# A minibinder against a helix and its neighbouring strand

A lone tryptophan marked our site, sitting in the short loop between a helix and a strand. The target was a Bacteroidota protein annotated as transcription-repair coupling factor, possibly just one domain of it. Every structure and binding effect here was computed, and would take experiments to confirm.

The target: MLKTKRRDFIALAGAVIGSAVLVNPLDALAMINPGEKKYVHQVYFWLKSPGNEADKTKLTEGLRTLASIKLIQQIHIGLPAKTERPVIDRSYALSLLLIFNNQKDQEAYQTHPTHLEFVKKYSALWERVQIYDSEDV

The starting binder, 65 residues long: QNEREPTFEELMDEFIEIMKENKLKSMSRRERRRMFRQMRRAAKRAGLGEAVYYFFFYAFILPPQ

In the starting model, the binder's first helix laid M12, F15, I16 and M19 against the target's L116, while binder D13 formed a salt bridge with target K120. A binder loop reached the target's K48 and A124, and the third helix brought F55 against target H115, V119 and that tryptophan, W126.

## The face of the target helix

For the first mutant, F15L with A59I, we expected stronger binding than for the starting design. In the first helix, leucine kept phenylalanine's contact with target L116. In the third, isoleucine rested against target T111, which alanine had only grazed. That extra reach may have helped, though the replacements were not tested separately. Both were carried forward.

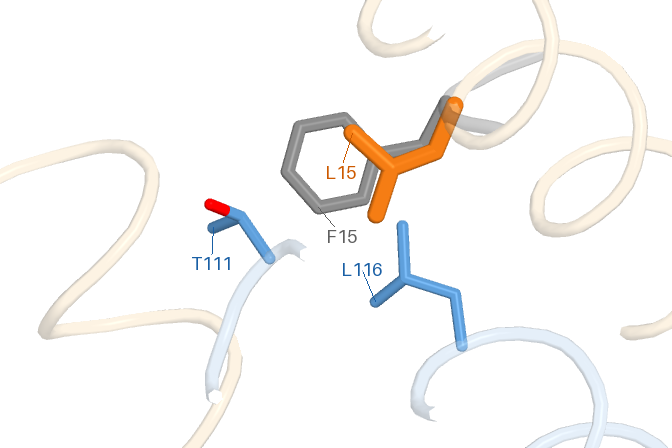
F15L near target T111 and L116, with the old side chain in gray, the new one in orange and target residues in blue. Throughout, dashed lines are the polar contacts of just the one model drawn; a bond that most other predictions lack is treated as absent in the text.

The binder bearing G49A and F55N was predicted to stick better than the best design so far. Alanine gave the loop a firmer contact with target E127. Asparagine gave up the ring's contacts with target H115, L116 and V119 and hardly reached Q110, but binder V52 now met target S123 and W126. Perhaps removing the ring let the third helix settle differently. We kept both replacements.

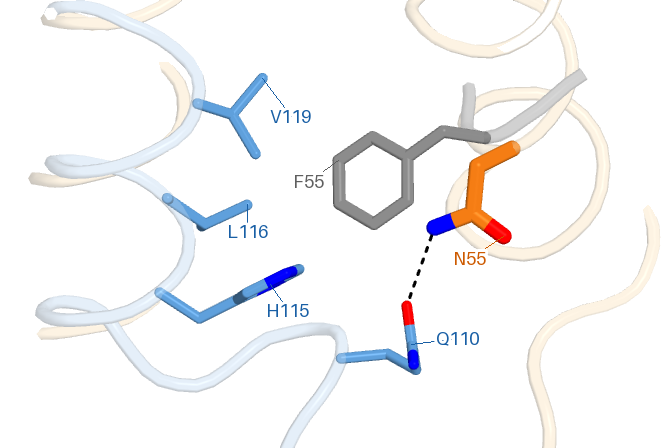
F55N beside target Q110, H115, L116 and V119.

Carrying M12V and Q38I, the binder was predicted to bind far worse than the best design so far. It could no longer be placed reliably on the target. Q38, in the second helix, had made no lasting contact, whereas M12 had spanned target L116, V119 and K120. A short, branched valine probably could not cover that patch.

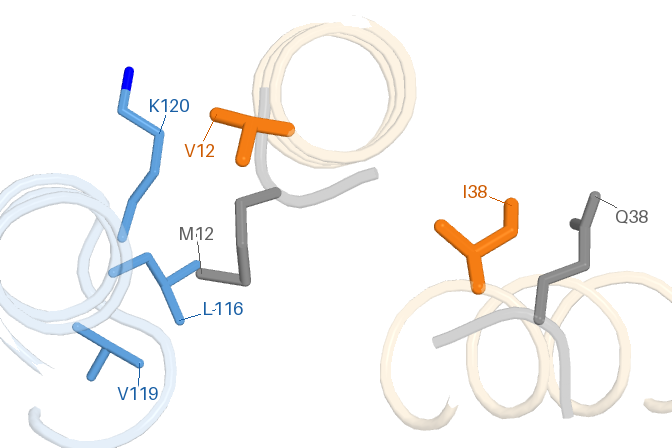
M12V and Q38I, overlaid on the earlier pose, with target L116, V119 and K120.

When M12V, N55F and P63L were introduced, the computed verdict was severe impairment, again without a trustworthy pose. N55 had only brushed target Q110, and P63, near the binder's end, had no steady partner. The shared loss of M12 made it the natural suspect.

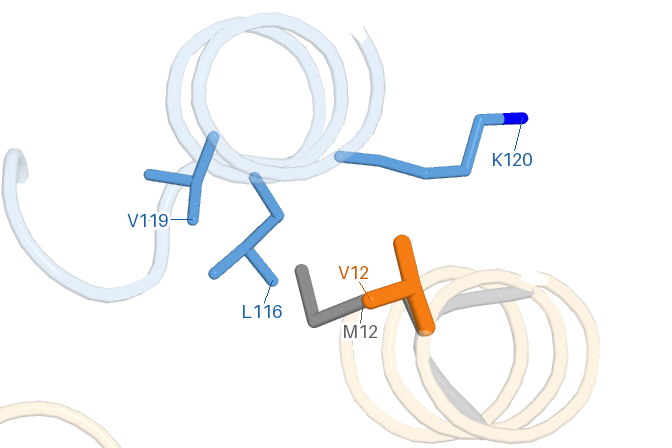
M12V, overlaid on the earlier pose, with target L116, V119 and K120.

With F8N and I59L, the binder appeared in the model to bind far less tightly, and its position became uncertain. F8, in the first helix, had lightly touched target V119, K120 and S123, and I59 had leaned on T111. Those modest contacts did not readily explain so large a loss.

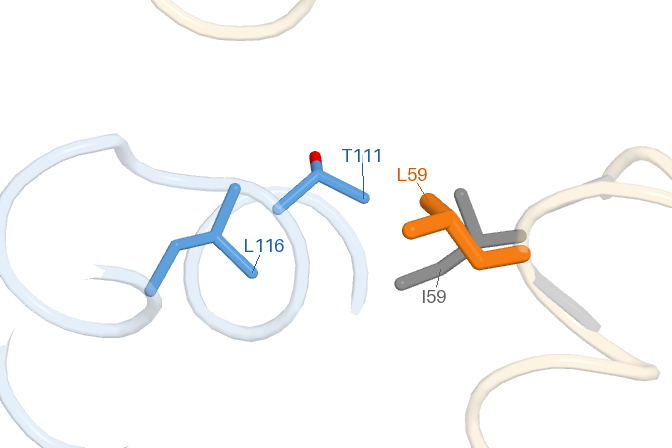
I59L, overlaid on the earlier pose, with target T111 and L116.

## The loops around the tryptophan

For the mutant with E21K, L48I and P63L, we expected weaker binding than for the best design so far. Binder position 21 stayed out of contact. Isoleucine at 48 kept target A124 and added S123, while L63 skimmed target T111 and neighbouring P64 lost target E107. The contacts offered no clear cause.

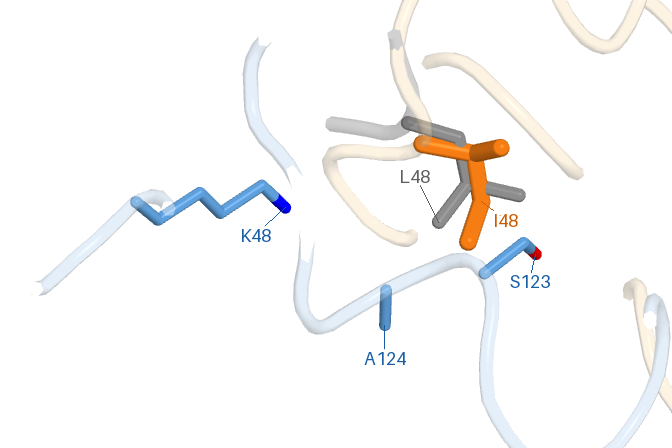
Binder L48I beside target K48, S123 and A124.

The binder bearing A49S, A51S and N55L was predicted to stick better than the best design so far. S49 hydrogen-bonded to the backbone of target E127, where alanine had simply rested against that residue. S51 hydrogen-bonded to target W126, replacing a faint contact with V129. L55 reached target H115 and V119, which asparagine had missed.

Elsewhere, binder F8 settled against target K120 and Y58 against Q110, although V52 and P64 lost contacts. Small hydroxyl groups plausibly suited the polar edge, and leucine the greasier helix face, but none could take sole credit. All three were carried forward.

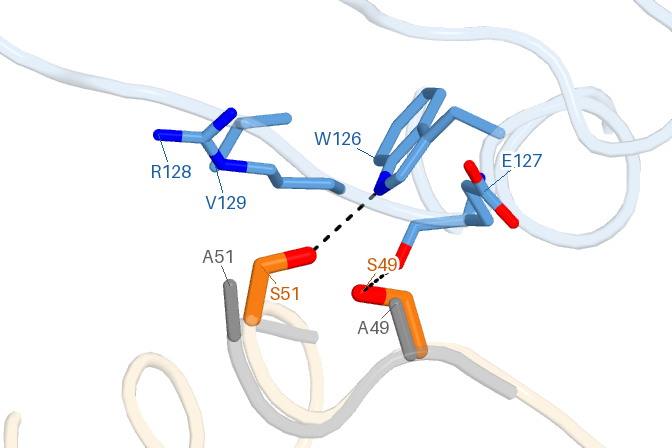
A49S and A51S beside target W126, E127, R128 and V129.

## The binder's first helix

Carrying F8S, M12Y and I16V, the binder was predicted to bind far worse than the best design so far. No dependable pose emerged. The original side chains had together covered target L116, E117, V119 and K120. Shrinking the outer ones while putting a rigid ring between them probably spoiled the fit.

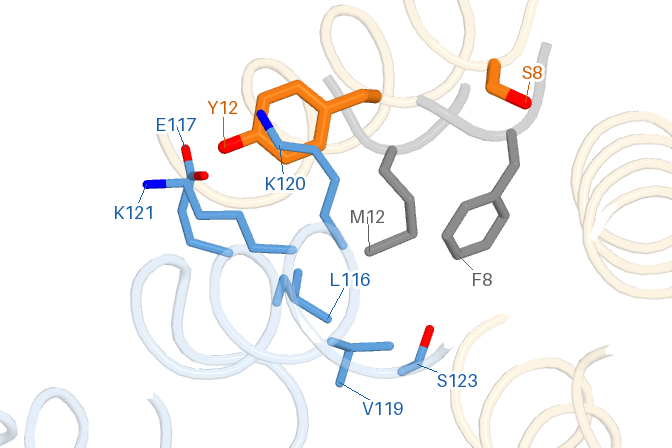
M12Y and F8S, overlaid on the earlier pose, with target L116, E117, V119, K120, K121 and S123.

When F8P, K20R and V52I were introduced, the computed verdict was a large impairment, with the binder's placement unresolved. F8 had lain against target K120 and K20 against P113, while V52 had been at the fringe of V119 and S123. Proline removed the aromatic ring and may also have disturbed the helix.

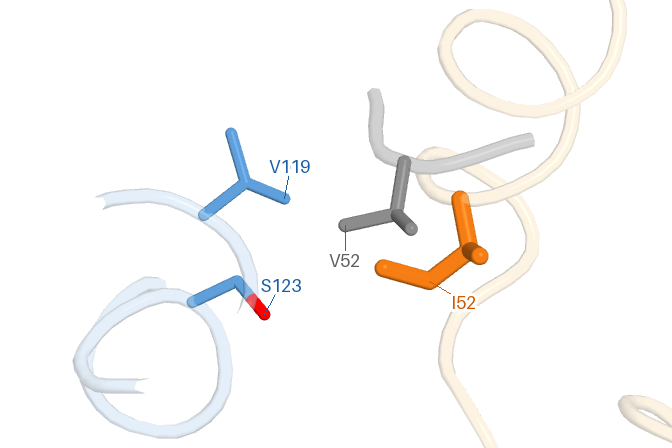
V52I, overlaid on the earlier pose, with target V119 and S123.

With E9L, L15K and M19E, the modelled binder appeared to hold on far less tightly, and no convincing complex formed. E9 had only grazed target K120, but L15 and M19 had both covered L116, with M19 also reaching T111. Putting charges against that leucine was likely costly, since charged groups resist leaving water.

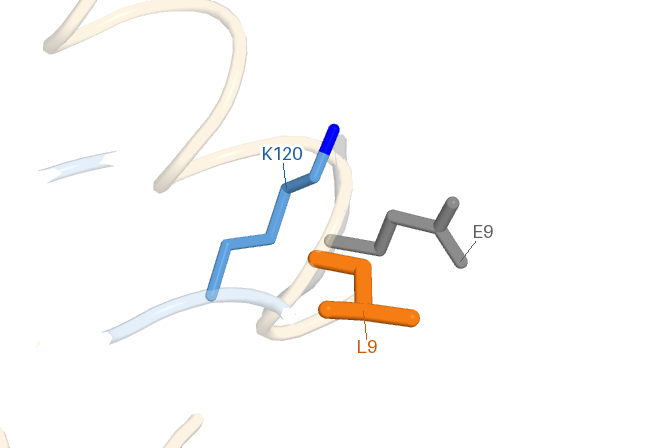
E9L, overlaid on the earlier pose, with target K120.

## Around the target's Q110 and T111

For the mutant with L48M and L55H, we expected much weaker binding than for the best design so far. Methionine kept leucine's contact with target A124. Histidine hydrogen-bonded to target Q110 but abandoned H115 and V119, and binder F8 and Y58 lost their partners. The new bond, and new contacts from binder V52 and F56, apparently did not compensate.

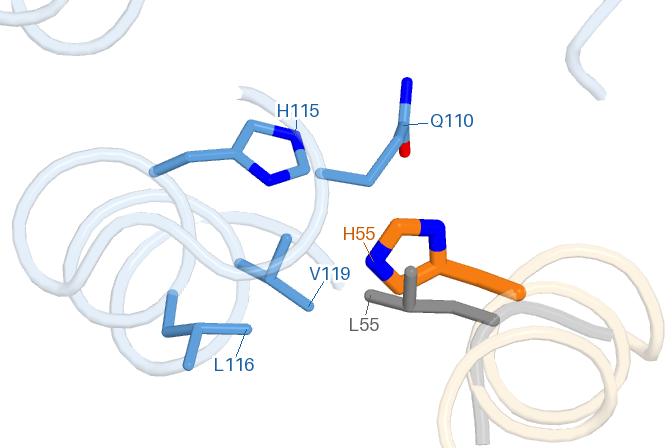
L55H among target Q110, H115, L116 and V119.

The binder bearing M19Q, Y58F and I59D was predicted to stick worse than the best design so far. Glutamine kept methionine's neighbours, added target P113 and hydrogen-bonded to T111. However, F58 lost target Q110, D59 lost isoleucine's light contacts with T111 and L116, and binder L55 slipped off V119. Losses along the third helix may have outweighed the gains.

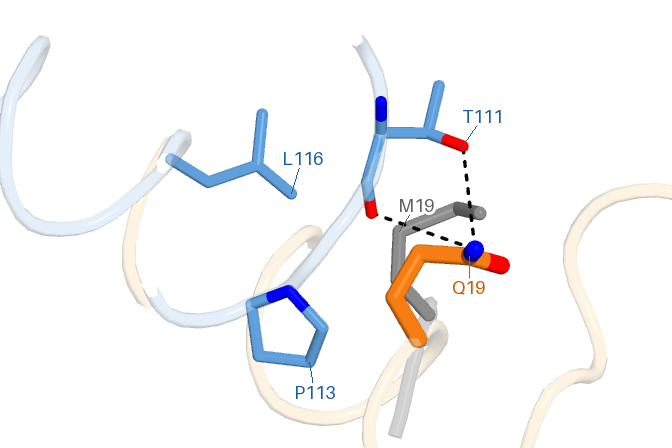
M19Q beside target T111, P113 and L116.

## Across the helix face and its edges

Carrying M12A and G47K, the binder was predicted to bind far worse than the best design so far. The backbone hydrogen bond from binder position 47 to target K48 survived. Alanine, though, touched only K120, letting go of L116 and V119. Binder F56 and I59 picked up contacts there, but seemingly could not stand in for methionine.

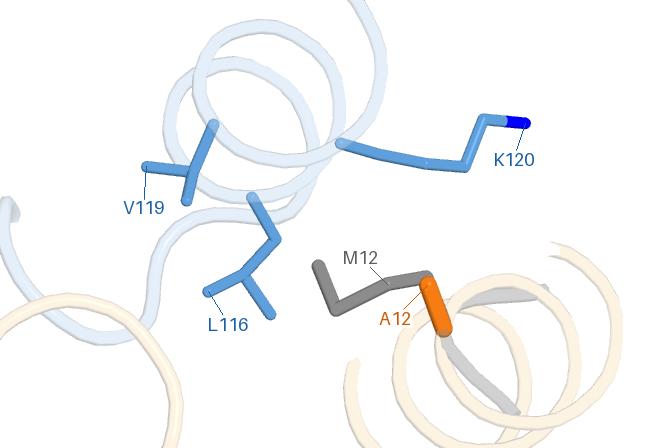
M12A beside target L116, V119 and K120.

When K20R, L48N and L55H were introduced, the computed verdict was impairment. Arginine kept target P113 and added a salt bridge to E117. Asparagine traded contact with target A124 for a hydrogen bond to S123, and histidine again left H115 and V119 to bond with Q110. Binder S49 also lost its bond to E127. New polar bonds must compete with water, and here they probably repaid less than was given up.

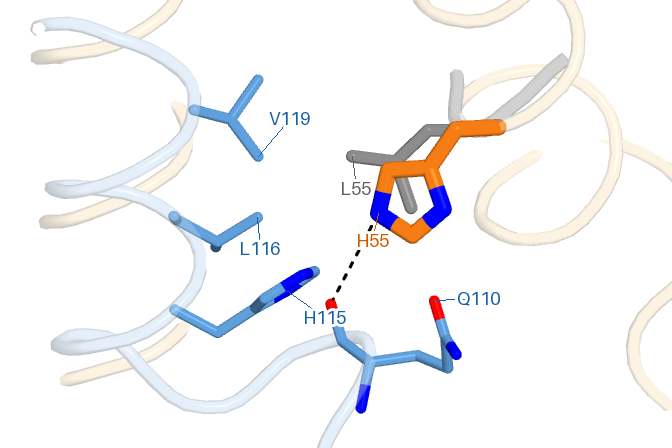
L55H with target Q110, H115, L116 and V119.

With M12V and I18V, the binder appeared in the model to bind far less tightly. Its pose shifted, so that V12 met the target's F9 instead of L116, V119 and K120, and binder F8, S49 and Y58 lost their contacts. Position 18 had no steady partner either way, which again pointed toward methionine.

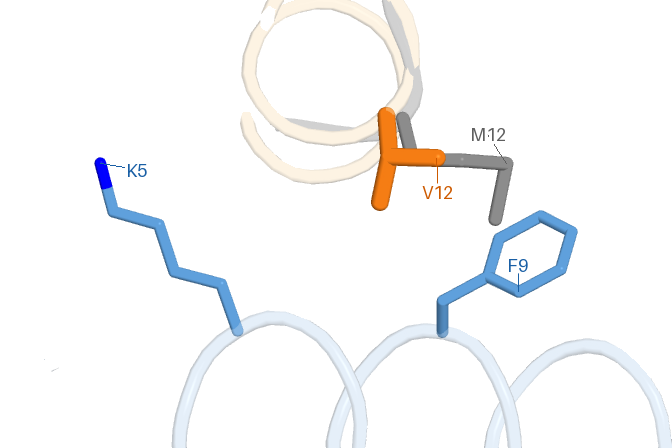
M12V with target K5 and F9, the old binder overlaid on the new pose.

For the mutant with F8T and Y58F, we expected far weaker binding than for the best design so far. The model could not settle on a pose. The binder had lost both the ring beside target K120 and the hydroxyl of the tyrosine beside Q110, and either might have mattered.

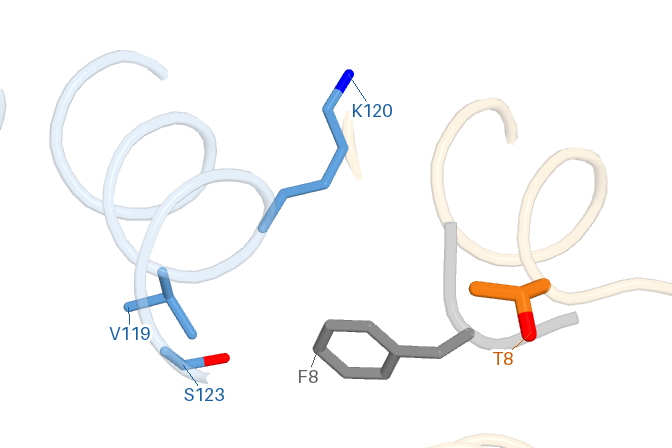
F8T, overlaid on the earlier pose, with target V119, K120 and S123.

## What this target wants

The best design overall was the seventh mutant, which differed from the start by F15L, G49S, A51S, F55L and A59I. Its interface was modelled with confidence, and its predicted binding was far better than the starting design's.

Its sequence: QNEREPTFEELMDELIEIMKENKLKSMSRRERRRMFRQMRRAAKRAGLSESVYYLFFYIFILPPQ

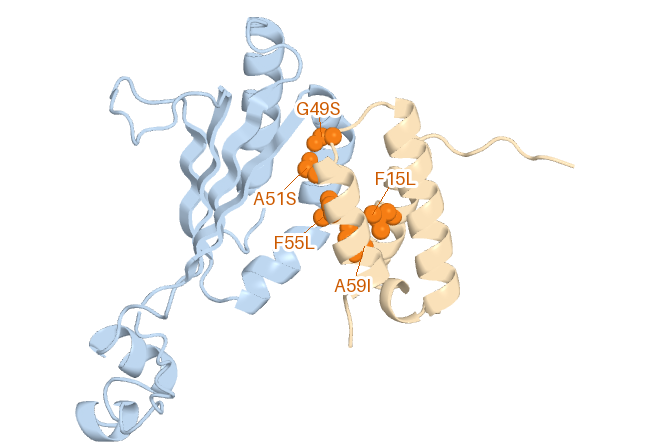
The final complex, with the target in pale blue, the binder in pale orange and the side chains changed from the start as orange spheres.

The predictions favored nonpolar cover for the target's L116 and V119, supplied by binder M12, L15, I16, M19 and L55. They favored long, flexible methionine at 12 and an aromatic ring at 8, beside target K120 and its salt bridge with binder D13. Every mutant that changed 8 or 12 fared far worse, though always with other replacements present.

At the edges, the predictions favored serines at binder 49 and 51, bonding to the target's E127 backbone and W126, along with leucine at 48 against A124 and tyrosine at 58 against Q110. They argued against shortening M12, placing charges over target L116, or trading the packing of binder L55 for a hydrogen bond to Q110.